Client: The target is cob(I)yrinic acid a,c-diamide adenosyltransferase from Bacillaceae, and the site is a chemical puzzle. Its helices present a run of acids, Asp54, Asp57 and Asp58, interleaved with greasy or small residues such as Leu53, Ala61 and Ile62. A binder has to satisfy the charge and cover the nonpolar surface at once. The starting binder is a nanobody, and both chains are numbered sequentially.

Target sequence: MRLYTRTGDEGMTRVKGGKKAKDSVRVEAYGSCDELNCFVGRAVSLLTQTEHLDIRDDLTAIQHEIFDCASDLSNIRESAVFKVKKDRIDKLETLIDTYQKEVRQMNGSVTFPAPAQELVLCASIAKRIERKITTLHKEEQINEIVLAYMNRLSDLLNISAKVVSVRGNAG
Starting nanobody: EVQLVESGGGLVQAGGSLRLFCAASGFTFSDYWMAWLRQAPGKRREWVALIYPDGEIYYADSVKDRFTISRDNAKNTVSLQMNSLKPEDTAIYFCARKGPLSPLLWGQGTQVTVSS

Backbone model:
Amino acid sequence: MRLYTRTGDEGMTRVKGGKKAKDSVRVEAYGSCDELNCFVGRAVSLLTQTEHLDIRDDLTAIQHEIFDCASDLSNIRESAVFKVKKDRIDKLETLIDTYQKEVRQMNGSVTFPAPAQELVLCASIAKRIERKITTLHKEEQINEIVLAYMNRLSDLLNISAKVVSVRGNAG
Amino acid sequence: EVQLVESGGGLVQAGGSLRLFCAASGFTFSDYWMAWLRQAPGKRREWVALIYPDGEIYYADSVKDRFTISRDNAKNTVSLQMNSLKPEDTAIYFCARKGPLSPLLWGQGTQVTVSS
Repeated sequence: MRLYTRTGDEGMTRVKGGKKAKDSVRVEAYGSCDELNCFVGRAVSLLTQTEHLDIRDDLTAIQHEIFDCASDLSNIRESAVFKVKKDRIDKLETLIDTYQKEVRQMNGSVTFPAPAQELVLCASIAKRIERKITTLHKEEQINEIVLAYMNRLSDLLNISAKVVSVRGNAG
Repeated sequence: EVQLVESGGGLVQAGGSLRLFCAASGFTFSDYWMAWLRQAPGKRREWVALIYPDGEIYYADSVKDRFTISRDNAKNTVSLQMNSLKPEDTAIYFCARKGPLSPLLWGQGTQVTVSS
């Protein structure tokens, strides 16, 4: 199979259950998930210190969940069975609360190392995707859990950057 | 109920050796990566060693080549062999577990004191 297809040459692309114009809000939303995953992958590649491996592995798992978010966003089938469930939101919230407690217990100055900078960028991209999903939701049915997921993901990415900053300062 | 119980701490002379043990219960041990962390008086908690379910191992630079982490999935235990101990290794040592997208959990710790 060739790397390219020609189905996109007409300004159309495939979604689950049909085709949509490439510039539609739906296509923009799930297409932006690929961009986010690339930048999360950059952050993962920079988290090489032992004290950052827990965050690295969280982010690697998040990359699979972003893929599932994109898959659910691309699914316009009337009988859609969605991959992203509420339990994934609960896990993000628990992790956010745990990292926030760690950051609040740290005193002293902080740095802003390269992996933290990448994570803040990732958070900004997740917020942009959340806005696109919000616009989409006004006009079309979606898995609403994906909207909540992106909101929480931006919070997790921001707090992860702070954890990386404070742990790097400690050693 | 998840439990991590550390043991094997104590007083040791500089240059000596000590072996720490962690008994784990209340979860599927083989699914989680296990770690040792330590906290010296007046200092922040620091990562010492980490061992993945598949046996991949990481160490902090300060303990590399002196400490050895191992796990026994049949007995649900993690151990830390500490050789060539230095006064700066004095700390409370905590056993911890982590899975992807789940919070780090740790036990009550065991005291290691290295006298000069």

Consultant: Everything here is computed, structures and outcomes alike; nothing has been measured, so real binding remains unknown. In the starting model, the nanobody's Lys98 forms a salt bridge with the target's Asp58, Tyr52 hydrogen-bonds to Asp57, and Leu101 covers Asp58, Ala61 and Ile62. Framework residues Arg44 and Trp47 add contacts at the edge.

Client: Start in the second binding loop, with Y52R and Y58D together. Tyr52 hydrogen-bonds to and packs against the target's Asp57, while Tyr58 rests on its Leu53. Would you expect this pair to loosen the binder's hold on the target?

Consultant: Yes, the predicted hold loosens, so the starting design remains the current lead. Arg52 forms a salt bridge with Asp57, but Asp58 of the binder makes only slight contact with Thr50 and Leu53. A small charged side chain probably covers leucine poorly, though the pair doesn't show which substitution does the harm.

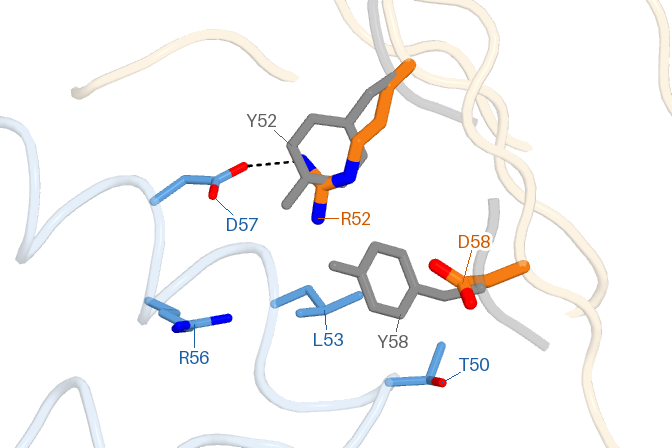
Y52R and Y58D, with the old side chains in gray, the new ones in orange and the target's Thr50, Leu53, Arg56 and Asp57 in blue. The close-ups each come from a single predicted structure, whose polar contacts are dashed; the text counts only contacts that most of the models share.

Client: Now Y58Q alone, again replacing the tyrosine that sits on the target's Leu53. Does this variant still hold onto the target as well as before?

Consultant: No, it is predicted to hold on less well, and the lead stays put. Gln58 still packs on Leu53, and Trp47 gains contact with Thr50, but Tyr52 no longer packs on Asp57. The likely cost is the aromatic ring, which glutamine lacks.

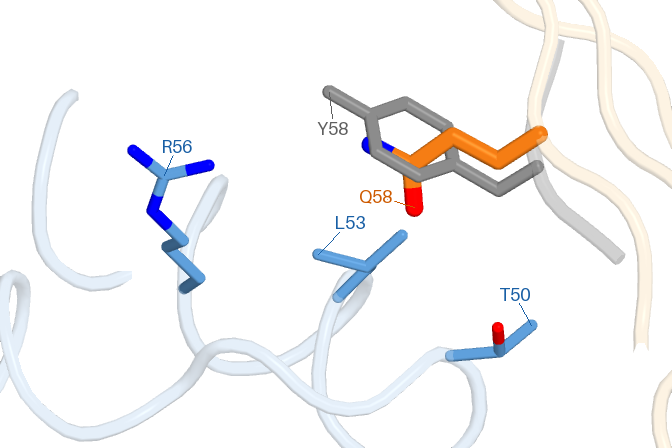
Y58Q beside the target's Thr50, Leu53 and Arg56.

Client: Next is Y52F, which keeps the ring but removes the hydroxyl from the residue that bonds to the target's Asp57. How does it change binding?

Consultant: It erodes predicted binding badly, so the lead is unchanged. The model doesn't settle on a reliable placement, so new contacts can't be read. Phenylalanine cannot make the side-chain hydrogen bond to Asp57, which may be why the design suffers.

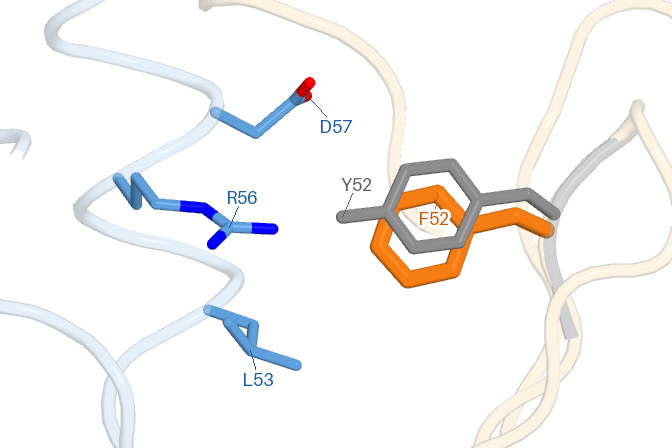
Y52F beside the target's Leu53, Arg56 and Asp57.

Client: Back to position 58, with Y58W. The tyrosine there packs on the target's Leu53, and tryptophan offers a larger aromatic surface. Would you expect that to loosen the hold?

Consultant: Yes, by a wide margin in the predictions, and the lead stands. Here too the modelled pose is unreliable, so the contacts say little. Tryptophan's extra bulk may simply not fit.

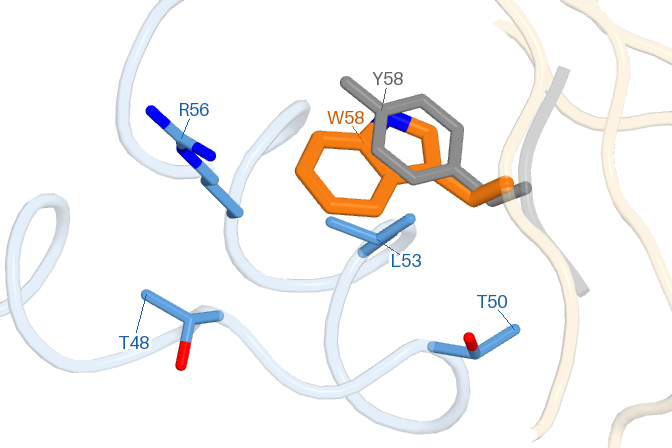
Y58W beside the target's Thr48, Thr50, Leu53 and Arg56.

Client: Turn to the third loop and K98H. Lys98 packs on the target's Asp54 and forms a salt bridge with its Asp58. Does the histidine variant hold on as well as before?

Consultant: No, it is predicted to hold on far less well, and the lead keeps its lysine. His98 still packs on Asp54, bonds to that residue's backbone and hydrogen-bonds to Asp58. Arg44, however, stops packing on Met106. Histidine is mostly uncharged at neutral pH, so a weaker answer to the acids is the likely reason.

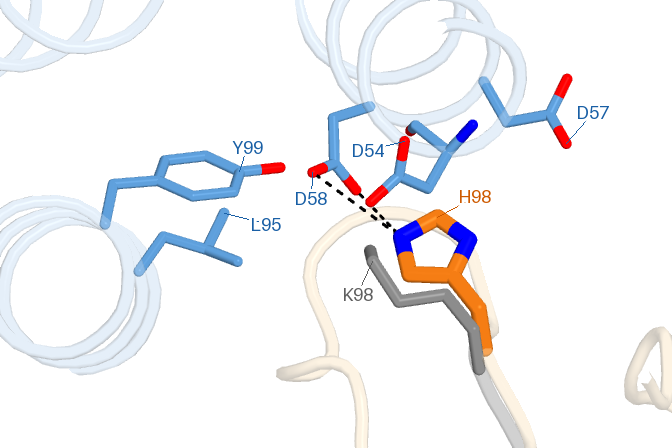
K98H beside the target's Asp54, Asp57, Asp58, Leu95 and Tyr99.

Client: Consider Y58V with S102D. Tyr58 packs on the target's Leu53; Ser102, in the third loop, only grazes Asp58 and Leu95. What does this pair do to binding?

Consultant: It erodes predicted binding, so nothing is carried forward. Val58 packs on both Thr50 and Leu53, while Asp102 lightly meets Asp58, Lys91 and Leu95. Placing a negative charge near Asp58 could hurt, as could losing the tyrosine ring, and the pair can't separate the two.

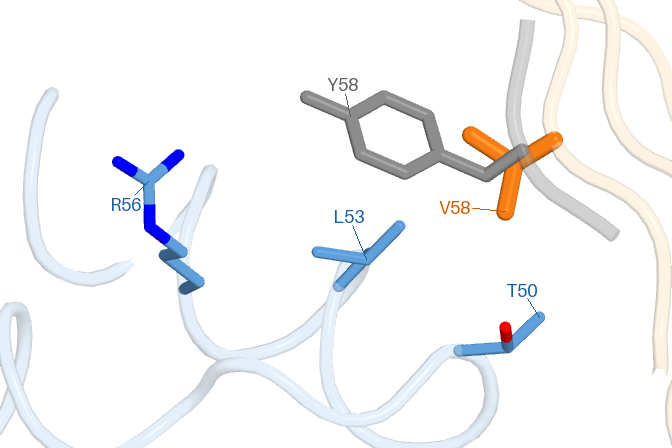
Y58V beside the target's Thr50, Leu53 and Arg56.

Client: Now L101F and S102G. Leu101 packs on the target's Asp58, Ala61 and Ile62, and its backbone hydrogen-bonds to Asp58. Ser102 still has only its light contacts with Asp58 and Leu95. Would you expect this pair to loosen the hold?

Consultant: Yes, severely, according to the predictions, and the lead is unchanged. Neither new residue has a dependable modelled position. Phenylalanine's larger size may be a poor match for the space leucine fills, but the glycine came with it, so blame can't be assigned.

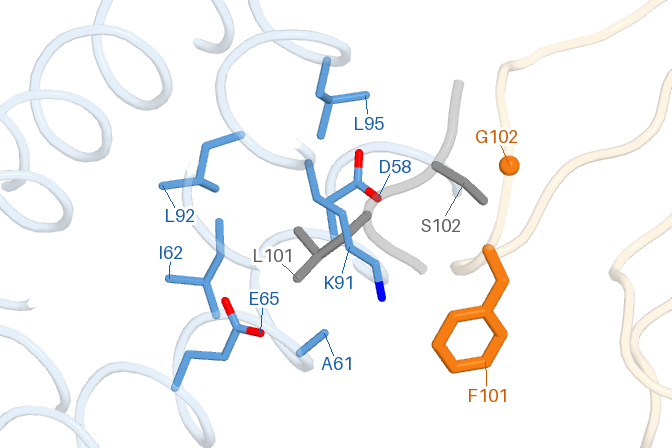
L101F and S102G, laid onto the earlier design's pose, with the target's Asp58, Ala61, Ile62, Glu65, Lys91, Leu92 and Leu95.

Client: Staying in that loop, take P100V with S102T. Pro100 lightly touches the target's Asp57, Asp58 and Ala61, and Ser102 grazes Asp58 and Leu95. Does this variant hold onto the target as well as before?

Consultant: Yes, and the prediction is better than before. Both substitutions enter the current lead. Val100 and Thr102 make the same light contacts as the residues they replace, so the contacts don't explain the gain, and the pair leaves open which one supplies it.

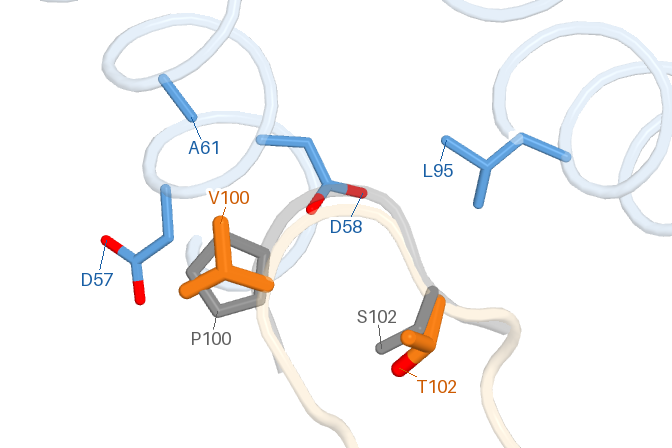
P100V and S102T beside the target's Asp57, Asp58, Ala61 and Leu95.

Client: On that new lead, try G99A. Gly99 sits between Lys98 and Val100 and makes only slight contact with the target's Asp58. How does the substitution change binding?

Consultant: It boosts predicted binding, so Ala99 joins the lead. Its contact with Asp58 is as slight as glycine's. The added methyl group is small enough to be tolerated, but the contacts don't show where the improvement comes from.

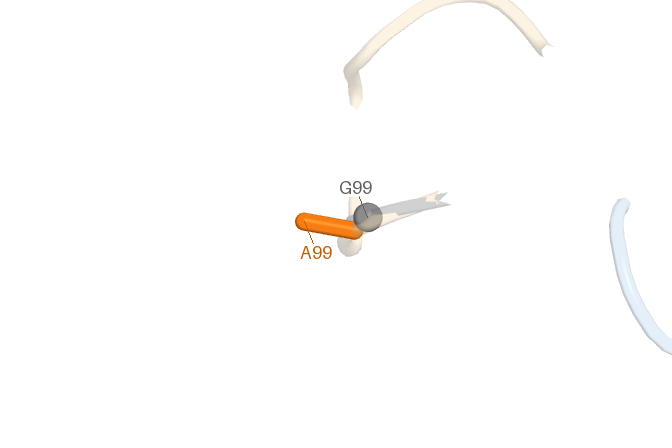
G99A in the third binding loop, with no target residue close enough to be drawn.

Client: With Ala99 in place, return to its neighbor for K98N. Lys98 still packs on the target's Asp54 and pairs with Asp58. Would you expect asparagine to loosen the hold?

Consultant: Yes, the predicted loss is large, and the lead retains Lys98. The model gives no trustworthy placement for Asn98. Asparagine is polar but neutral, so it cannot form a salt bridge with Asp58, which is a plausible reason for the drop.

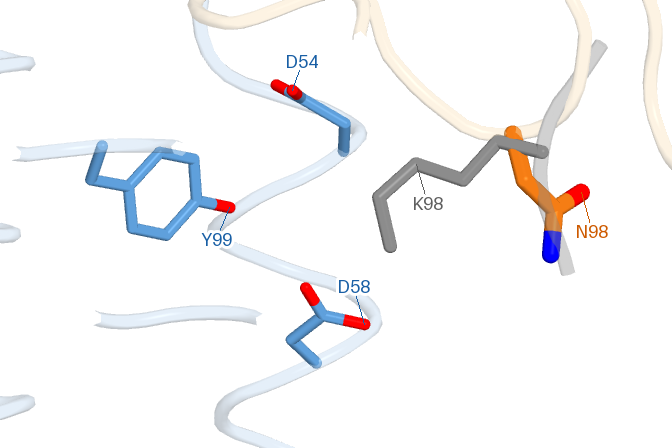
K98N, laid onto the earlier design's pose, with the target's Asp54, Asp58 and Tyr99.

Client: Then Y52N. The tyrosine both packs on and hydrogen-bonds to the target's Asp57; asparagine is polar but much smaller. Does the variant hold on as well as before?

Consultant: No, it is predicted to hold on far less well, and the lead stays as it was. Asn52 has no lasting contact with the target. Trp33 picks up a hydrogen bond to Asp57, evidently not enough to compensate. Asparagine is probably too small, and it lacks the ring.

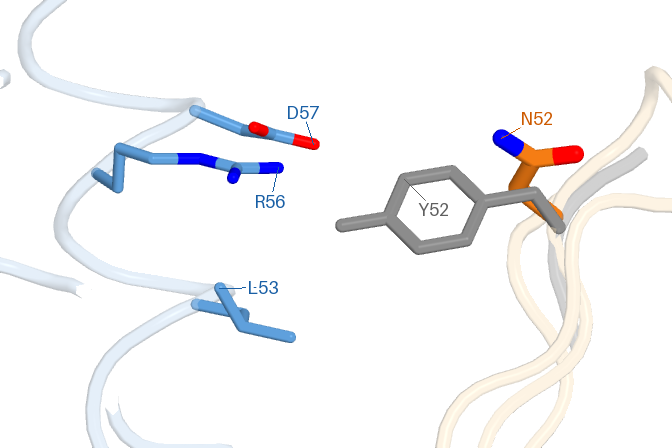
Y52N beside the target's Leu53, Arg56 and Asp57.

Client: Move to the first loop with W33M. Trp33 packs on the target's Asp54. How does methionine change binding there?

Consultant: It boosts predicted binding, and Met33 is carried forward. Met33 has only a light contact with Asp54, while Val100 now packs on Asp57. Methionine is less bulky than tryptophan, which may ease the fit, but the contacts alone don't settle it.

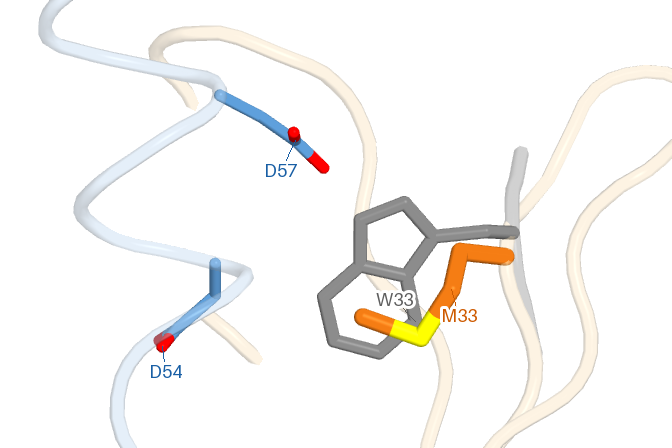
W33M beside the target's Asp54 and Asp57.

Client: Now D54N with Y58H, both in the second loop. The binder's own Asp54 has no steady contact with the target; Tyr58 in this lead packs on the target's Thr50 and Leu53. Would you expect the pair to loosen the hold?

Consultant: No, the predicted hold is about the same, so the lead is kept. Asn54 also lacks a steady contact. His58 packs on Leu53 but not Thr50, and Tyr52 gains a hydrogen bond to Arg56. Histidine is aromatic and polar, as tyrosine is, which may explain the tolerance.

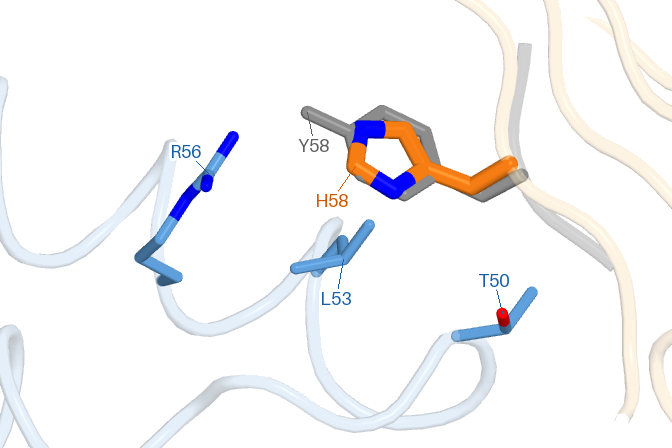
Y58H, from the design that also carries D54N, beside the target's Thr50, Leu53 and Arg56.

Client: Take Y58H by itself, then, replacing the same contacts with the target's Thr50 and Leu53. Does it hold onto the target as well as before?

Consultant: Yes, about as well by prediction, and the lead doesn't change. His58 again keeps Leu53 and gives up Thr50, and Val100 stops packing on Asp57. A smaller aromatic ring seems adequate over Leu53.

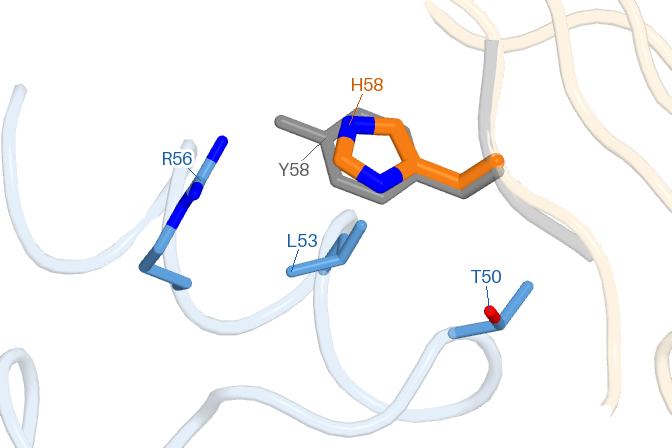
Y58H alone beside the target's Thr50, Leu53 and Arg56.

Client: What about V100P, which puts the original proline back? Val100 packs on the target's Asp57. How does the change affect binding?

Consultant: It leaves predicted binding roughly as is, and the lead keeps valine. Pro100 also packs on Asp57, and Arg44 gains a hydrogen bond to the backbone of Arg167. Both side chains are compact and nonpolar, so their similar showing is unsurprising.

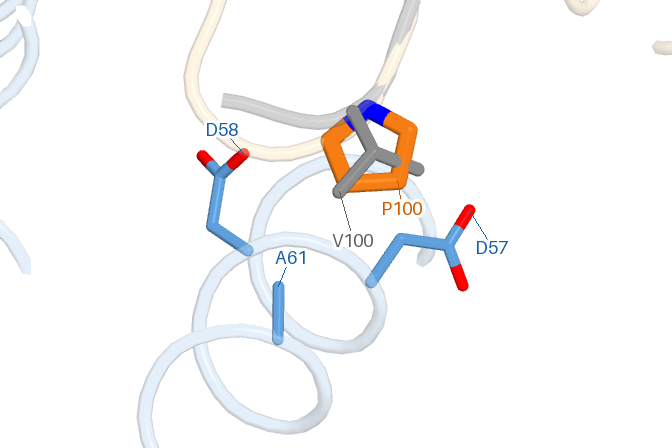
V100P beside the target's Asp57, Asp58 and Ala61.

Client: Finally for position 52, Y52R on its own. Tyr52 still packs on and hydrogen-bonds to the target's Asp57. Would you expect arginine to loosen the hold?

Consultant: Yes, the predicted hold loosens, and the lead stands. Arg52 forms a salt bridge with Asp57, but the tyrosine's packing is gone. Opposite charge alone doesn't seem to replace a ring combined with a hydroxyl.

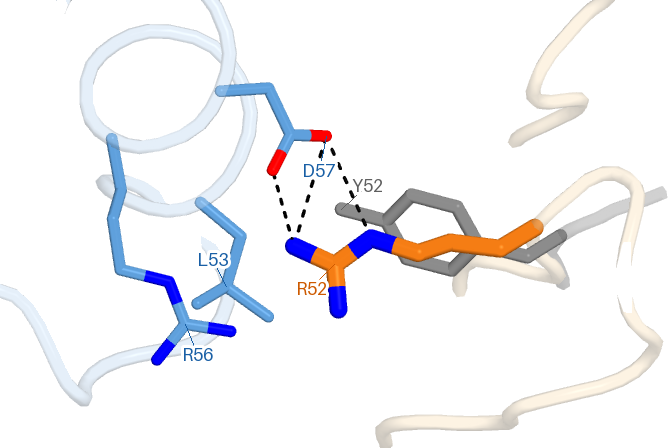
Y52R beside the target's Leu53, Arg56 and Asp57.

Client: Which design comes out on top?

Consultant: The current lead, which combines W33M, G99A, P100V and S102T. It is predicted to be far better than the starting nanobody.

Best design: EVQLVESGGGLVQAGGSLRLFCAASGFTFSDYMMAWLRQAPGKRREWVALIYPDGEIYYADSVKDRFTISRDNAKNTVSLQMNSLKPEDTAIYFCARKAVLTPLLWGQGTQVTVSS

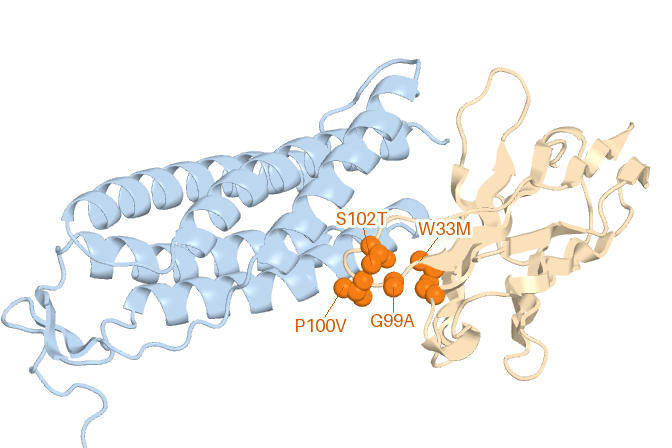
The whole complex, with the target in pale blue, the nanobody in pale orange and the substituted side chains as orange spheres.

Client: So what does this target want from a binder?

Consultant: The predictions favor a lysine at 98, facing the target's Asp54 and Asp58; neutral asparagine and mostly neutral histidine both fare much worse. Position 52 favors tyrosine, whose ring and hydroxyl both appear to matter against Asp57: phenylalanine, asparagine and arginine all lose ground. Position 58 wants a moderate-sized aromatic over Leu53. Tyrosine and histidine rank alike, glutamine is worse, and tryptophan is much worse.

In the third loop, Leu101 covers Asp58, Ala61 and Ile62 and is best kept, although phenylalanine was tried only alongside S102G. Position 100 accepts compact, nonpolar valine or proline. Thr102 arrived with Val100, so its own value is unproven, and an acid at 102 is a doubtful choice beside Asp58. Alanine at 99 and methionine at 33 are favored for reasons the contacts leave unclear. Above all, avoid giving up the positive charge at 98 or the tyrosine at 52, and avoid excess bulk at 58.